Interviewer: A phenylalanine sits among the nonpolar side chains of this helical site on the chloroplast ATP synthase delta subunit from Florideophyceae. The target sequence is MSTNGSLAKASLPYAEALFESSQLIQLVEKTSQDLKFINDTISKSLLLRNFLSNPLIIPDAKKKVLENLFTDQIGSHVFNFLFILVERRRISLLNSIIDTYLILVYQLELTTVVEIYSSLVLTEIQKKALEKKLQVMTNSKAVKLVLYIKPELIGGFVVKIGSKVIDMSISGQLSQIASYLNVARL

The starting minibinder, 89 residues long, is PSPLEKAAEEAIKILEEGGDGEMTDEQPRQAIALPGLVAAREEMADGEMTELDKQILQKIREVMTSKNNKEALEKAKELLELAKKRAAQ

Predicted starting complex, target first:
């Protein structure tokens, strides 16, 4: 996961924690909206930005300001995250953390999850070849393969893309997947 | 103790103090587990992800998605043991 600059790298673990927790509670989009609101609010005041970034100001004072600004304006999940950043003395990274979170959301939206049910374990070479082909066929920047072993399958494999299920042998069936996706775009 | 161990210990304390009392089933457990997730990601940021690191992250997910306080407490205790094992390496 590459980010630009050392500030973005320092922000990554915090953005990843928020992103993962937001995924688990199915609030990724709401969290994105809340973070954009926070970023907009803070960008309007240099004094606020300097206050939050000042390491000499005690955490309780920063928390009170965040309470006054954001109580009932953002979800409790995001609000609790702000308090964690204050306690860990990382609130100065907030803008970078927000930017990094939004990049993670963007990458998720460009990633297609494909479930593969196969009777045999695929080699790493086979996995990479399949990922490449599926990236082209789904017009996705990235593909995440989730592999399940189903010994009862005899030859070939079953591909699930979202709610769509395709039962196929390896050869020839990639053409059917491509045709199906092209029709859906119509 | 490490920040992850401290977060796990605090989660256990909060869950034990909840006792038989009713908490909201979802949001308090997520709030309890989030400090642990932040600590874990921070501690793991500078290296390759080990198998123990993956187990720790999975256990934190289990705390967040537990159905009730009893299950969450069991998972938080398991998380503490994994955190201690990590700190001993």
């Amino acid at each position: 996961m590459s980010t630009n600059g050392s500030l973005a790298k320092a922000s990554l673990p915090y953005a990843e924690a928020l992103f993962e927790s937001s995924q688990l509670i199915q609030l990724v989009e709401k969290t994105s909206q809340d973070l954009k609101f926070i970023n907009d609010t803070i960008s309007k005041s240099l004094l606020l930005r300097n206050f939050l970034s000042n390491p000499l100001i005690i955490p309780d004072a920063k928390k009170k300001v965040l309470e006054n600004l954001f109580t009932d304006q953002i979800g409790s999940h995001v609000f609790n995250f702000l308090f964690i950043l204050v306690e860990r003395r990382r609130i100065s990274l907030l803008n970078s953390i927000i930017d990094t979170y939004l990049i993670l959301v963007y990458q998720l939206e460009l990633t297609t999850v494909v479930e593969i049910y196969s009777s045999l374990v695929l080699t790493e070479i086979q996995k990479k070849a399949l990922e490449k082909k599926l990236q082209v066929m789904t017009n996705s920047k990235a593909v995440k393969l989730v592999l399940y072993i189903k010994p009862e399958l005899i030859g070939g494999f079953v591909v699930k893309i979202g709610s769509k299920v395709i039962d196929m042998s390896i050869s020839g069936q990639l053409s059917q997947i491509a045709s199906y996706l092209n029709v859906a775009r119509l | 103790p490490s920040p992850l161990e401290k977060a796990a210990e605090e989660a256990i304390k909060i869950l034990e103090e909840g006792g038989d009392g009713e908490m909201t089933d979802e949001q308090p457990r997520q709030a309890i587990a989030l400090p642990g997730l932040v600590a874990a990601r921070e501690e793991m940021a500078d290296g390759e992800m080990t198998e123990l690191d993956k187990q720790i992250l999975q256990k934190i997910r289990e705390v967040m998605t537990s159905k009730n306080n009893k299950e969450a407490l069991e998972k938080a205790k398991e998380l503490l043991e994994l955190a201690k094992k990590r700190a001993a390496q």

What kind of evidence are we discussing?

Designer: Every structure and binding outcome here is computed, and none is measured.

Interviewer: The binder's second helix places Leu34 against the target's Phe81 and Ile84, and Ala45 against its Pro13. Is predicted binding lower or higher after L34E with A45V?

Designer: Much lower, with no reliable binding pose. Burying a charge against nonpolar residues is probably costly, though the bulkier valine may share the blame. We keep the starting design.

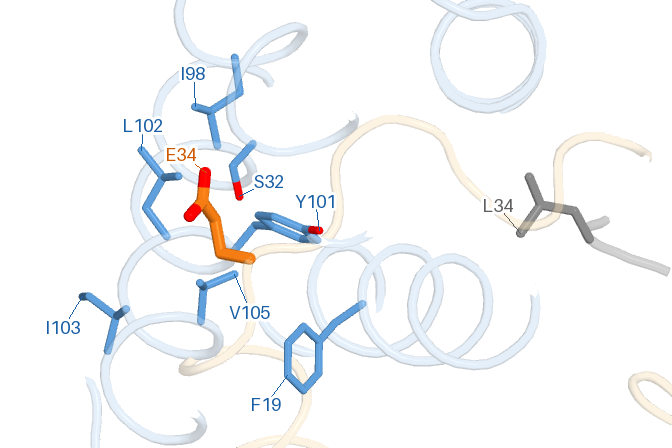
L34E overlaid on the earlier pose near target Phe19, Ile98 and Tyr101, with the old side chain gray, the new one orange and target residues blue. The close-ups each come from a single predicted structure, whose polar contacts are dashed; the text goes by what most predictions agree on, which may be fewer bonds.

Interviewer: Binder Leu37 rests on the target's Ala17, Glu20 and Ser21. My colleague thinks L37K binds more poorly. Do the predictions agree?

Designer: Yes, by a wide margin, and the complex cannot be modelled with confidence. Despite the nearby Glu20, lysine may lose too much by shedding water to lie against Ala17. Leucine stays.

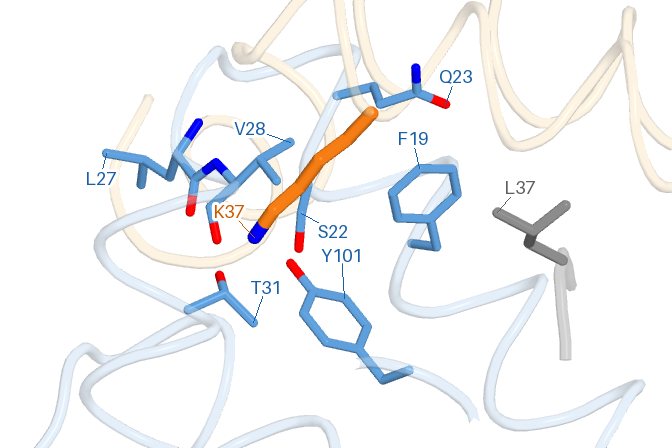
L37K overlaid on the earlier pose, with target Phe19, Ser22, Gln23 and Leu27.

Interviewer: Take L34Y, E42K and M64V together. Besides Leu34, that replaces Glu42, which hydrogen-bonds to target Tyr14 and forms salt bridges with Arg88 and Arg90, and third-helix Met64, which touches target Ser21 and Leu24. A step backward?

Designer: Yes, predicted binding worsens greatly, again without a trustworthy pose. Lysine facing arginines suggests repulsion, but tyrosine could crowd the site and valine could fall short of it. All three are dropped.

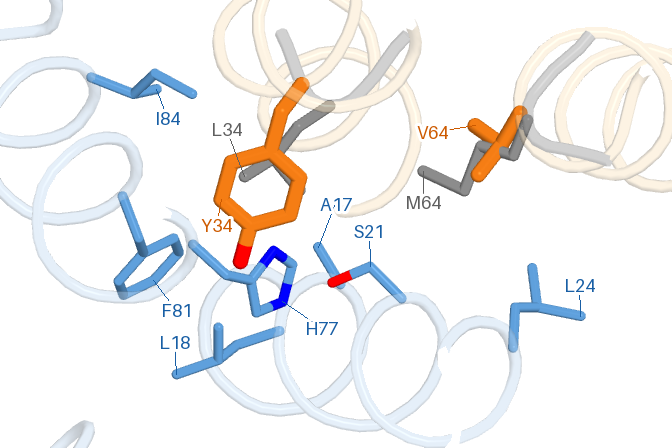
L34Y and M64V overlaid on the earlier pose, with target Ser21, Leu24, Phe81 and Ile84.

Interviewer: In the binder, Pro1 has no lasting contact, Gln27 grazes target Ser76, and Arg41 lies on Pro13 and Ala17 while pairing with Glu16 and Glu20. Where does binding go after P1S, Q27E and R41K?

Designer: Higher, in the prediction, making this the current lead. Glu27 hydrogen-bonds to Ser76. Lys41 keeps arginine's contacts and also packs against Glu16, so its positive tip seems to suit these glutamates. Ser1 stays clear, and Leu37 slips off Glu20. No single replacement can claim the gain.

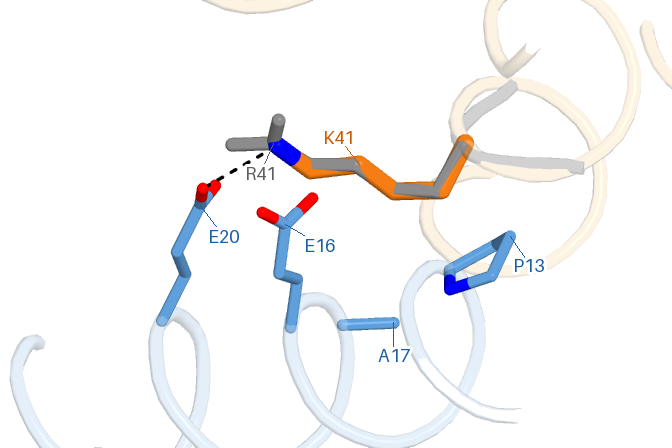
R41K with target Pro13, Glu16, Ala17 and Glu20.

Interviewer: Binder Pro35 touches target Ile84. Is my colleague right to expect weaker binding from P35A?

Designer: No, it is predicted to bind more strongly and becomes the current lead. Ala35 still touches Ile84, and binder Met64 now reaches target Ile25. Proline cannot donate a backbone hydrogen bond, so removing it probably steadies the helix.

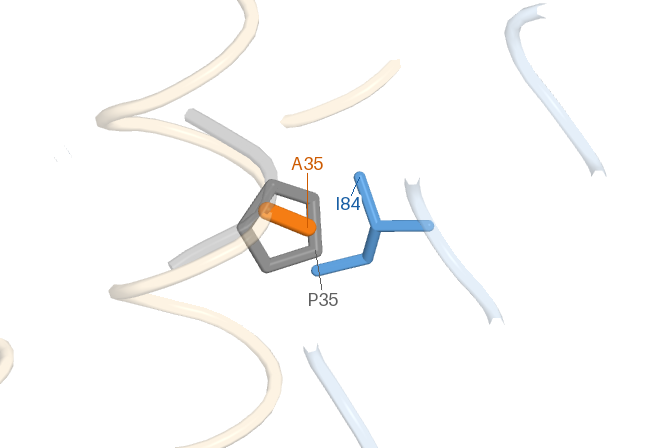
P35A beside target Ile84.

Interviewer: Binder Glu27 and Ala31 only brush target Ser76 and Asn80 here, while Ala35 meets Ile84. Would E27D, A31I and A35D set us back?

Designer: Yes, predicted binding falls a long way, so the current lead stands. Yet Ile31 packs against Asn80, Asp35 keeps Ile84 and gains a salt bridge and backbone hydrogen bond with Arg88, and binder Val38 reaches Arg88 too. Meanwhile Asp27 loses touch, and binder Thr65 leaves target Leu24. A charge beside Ile84, or aspartate's poor helix propensity, may outweigh the additions.

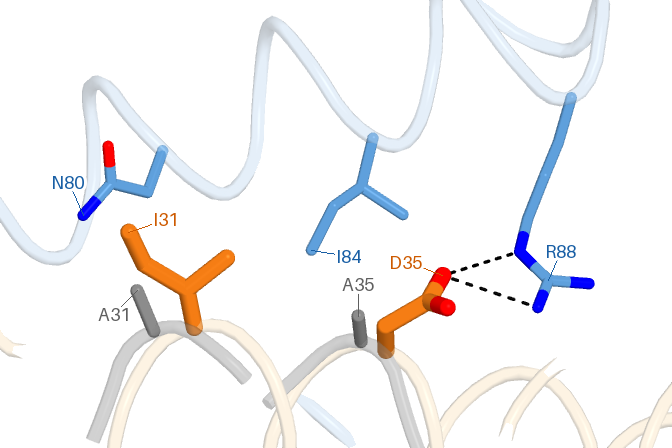
A35D and A31I with target Asn80, Ile84 and Arg88.

Interviewer: Neither Met23, in a binder loop, nor Gly36, in the second helix, holds any steady contact. Lower or higher after M23E and G36L?

Designer: Predicted binding is higher, and this is now the current lead. Neither new residue engages the target, so contacts don't explain it. Leucine may stiffen the helix where glycine was flexible, or glutamate may suit an exposed loop.

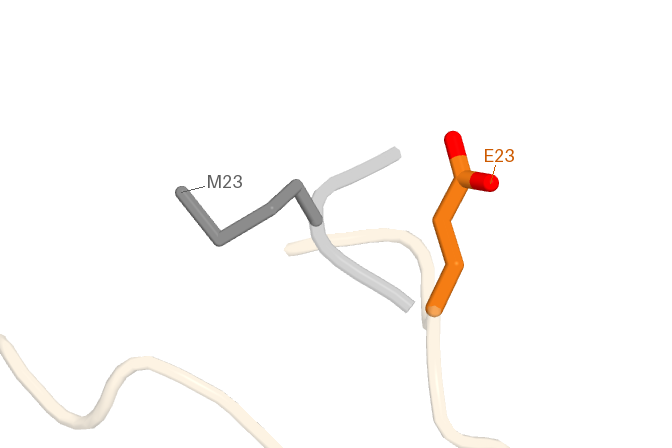
M23E, with the old binder overlaid on the new pose and no target residue close enough to draw.

Interviewer: Binder Gln30 lies on target Ile25, and Leu37 on Ala17 and Ser21. My colleague suspects that Q30M with L37W weakens binding. Your opinion?

Designer: Predicted binding is comparable, and the current lead stays. Met30 keeps Ile25. Trp37 retains leucine's partners, adds Glu20 and Leu24, and hydrogen-bonds to Glu20. There seems to be room for a large ring, with no net benefit in this pairing.

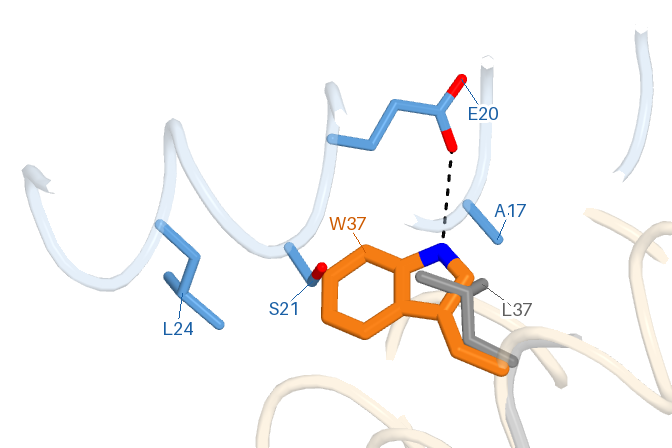
L37W with target Ala17, Glu20, Ser21 and Leu24.

Interviewer: Binder Arg61 began with a salt bridge to target Glu20, but now just leans on Leu24. Would R61Q be a step backward?

Designer: More like standing still, by the prediction. Gln61 also leans on Leu24, suggesting that the side chain's carbon stem matters more than its charge. The replacement isn't kept.

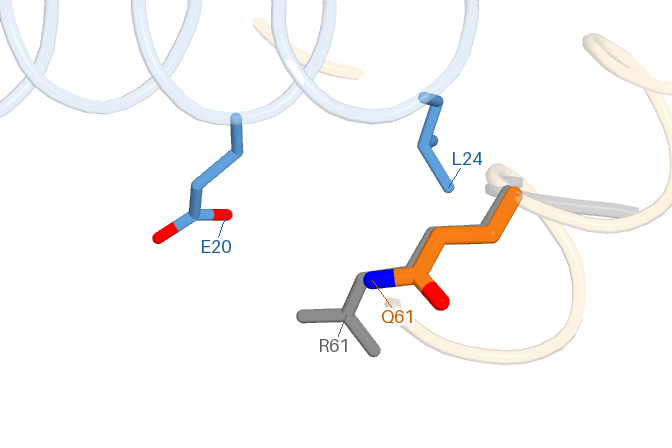
R61Q with target Glu20 and Leu24.

Interviewer: Back to binder Leu37, over target Ala17 and Ser21. Does L37Y lower or raise predicted binding?

Designer: Neither, so leucine remains. Tyr37 keeps Ala17 and trades Ser21 for packing and a hydrogen bond with Glu20, while binder Glu27 loses its bond to Ser76. The exchanges may simply balance.

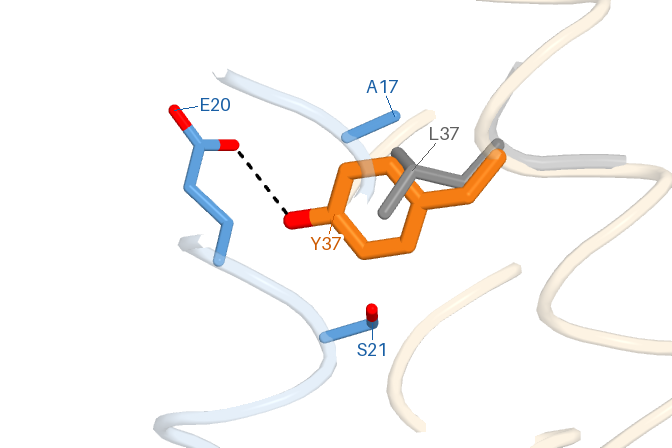
L37Y with target Ala17, Glu20 and Ser21.

Interviewer: Leu52, in the binder's third helix, has no regular target partner. Is L52E the poorer binder, as my colleague believes?

Designer: No, computed binding is similar, and it is left out. Glu52 also stays off the target, which probably explains why the charge is tolerated.

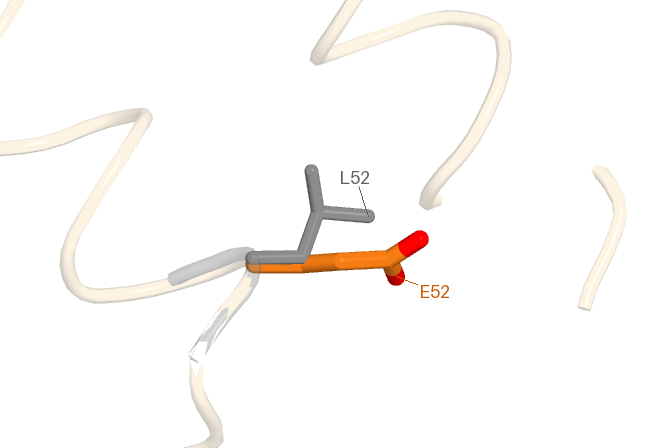
L52E, with no target residue near enough to show.

Interviewer: Would A35W, replacing the binder alanine against target Ile84, lose ground?

Designer: It is predicted to stand still, so we keep alanine. Trp35 spreads across Ile84, Glu87 and Arg88, but covering that charged rim apparently adds little. Like alanine, it supplies the backbone hydrogen that proline lacks.

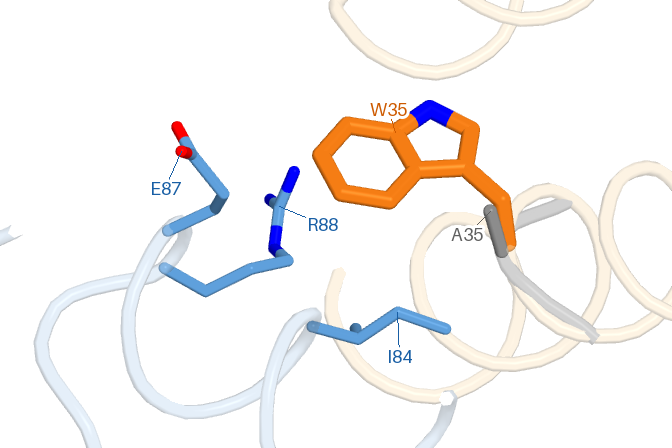
A35W with target Ile84, Glu87 and Arg88.

Interviewer: In the current lead, Glu27 bonds to target Ser76, Leu34 nestles among His77, Asn80, Phe81 and Ile84, and Met64 spans Ser21, Leu24 and Ile25. Lower or higher after E27T, L34V and M64Q?

Designer: Far lower in the prediction, and none is kept. Thr27 merely skims Ser76 and Asn80, and Val34 holds only Ile84. Gln64 hydrogen-bonds to the Ser21 backbone but loses Ile25. Elsewhere in the binder, Val38 exchanges Phe81 for Arg88, Lys41 leaves Ala17, and Ala45 leaves Pro13. Lost nonpolar packing is the likely cause, though I can't pin it on one replacement.

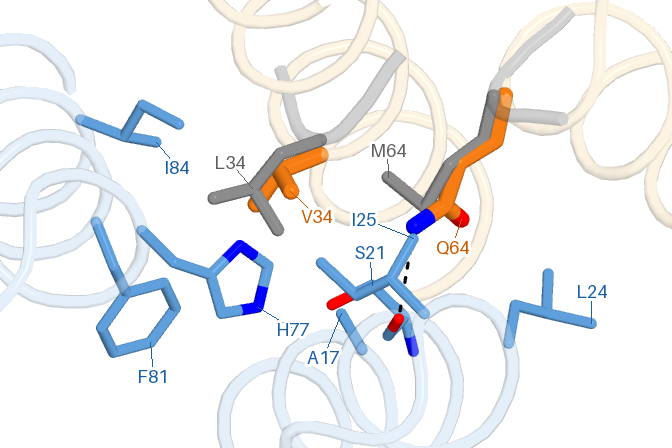
L34V and M64Q with target Ser21, Leu24, Ile25, Phe81 and Ile84.

Interviewer: E27Q restores the binder's original glutamine where glutamate bonds to target Ser76. My colleague expects poorer binding. True?

Designer: No, predicted binding is comparable, and Glu27 stays. Gln27 hardly reaches Ser76, so that hydrogen bond looks dispensable and probably doesn't account for the earlier gain.

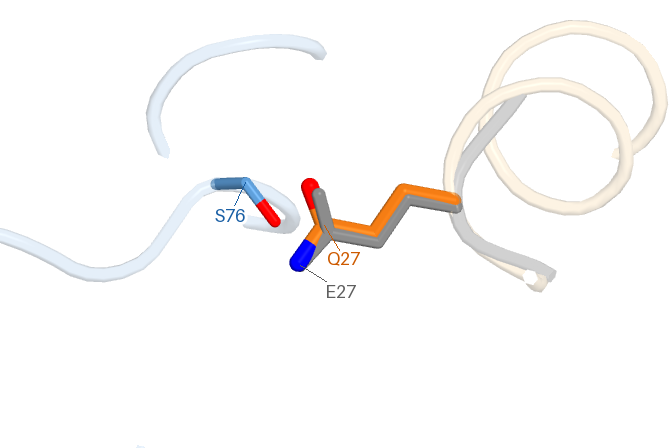
E27Q beside target Ser76.

Interviewer: Would L37M, replacing the binder leucine on target Ala17 and Ser21, be a step backward?

Designer: No, the prediction is level, and leucine stays. Met37 covers Ala17 and Glu20, and binder Val38 gains Ala17. This position seems to accept varied uncharged side chains with a sizeable nonpolar surface.

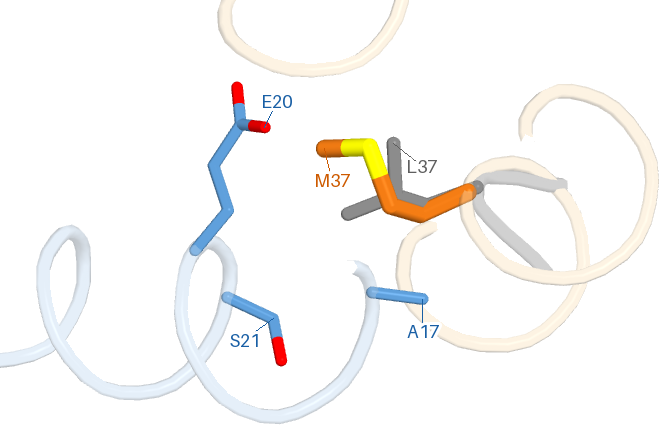
L37M with target Ala17, Glu20 and Ser21.

Interviewer: Which design comes out best?

Designer: The one carrying P1S, M23E, Q27E, P35A, G36L and R41K. It has a confidently modelled interface and is predicted to bind far better than the start. Its sequence is SSPLEKAAEEAIKILEEGGDGEETDEEPRQAIALALLVAAKEEMADGEMTELDKQILQKIREVMTSKNNKEALEKAKELLELAKKRAAQ

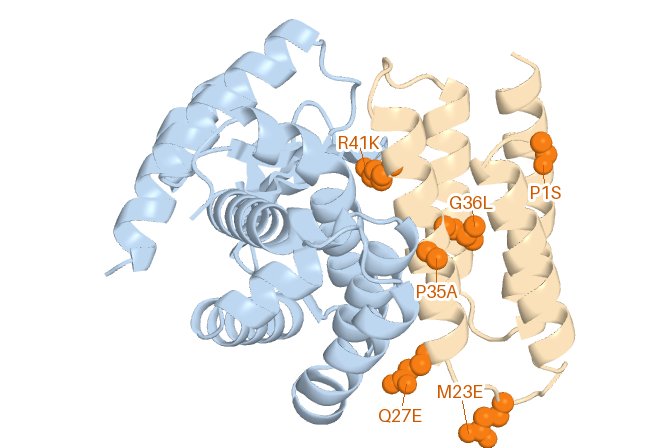
The final complex, with the target pale blue, the binder pale orange and side chains differing from the start as orange spheres.

Interviewer: So what does this target want from a binder?

Designer: The predictions favor a steady helix with a nonpolar middle and matching charges alongside. Binder Leu34 and Val38 cover the target's Phe81 and Ile84, Leu37 covers Ala17, and Met64 reaches Leu24 and Ile25 from the neighboring helix. Position 41 suits a positive side chain facing Glu16 and Glu20, and position 42 a negative one facing Tyr14, Arg88 and Arg90. Positions 27 and 61 are more forgiving, and extra bulk at 35 or 37 brings no clear gain.

The predictions argue against proline at 35 and lysine at 37. They also caution against replacing Leu34, shortening Met64, reversing the charge at 42 or putting aspartate at 35, although those changes appear only in combination with others.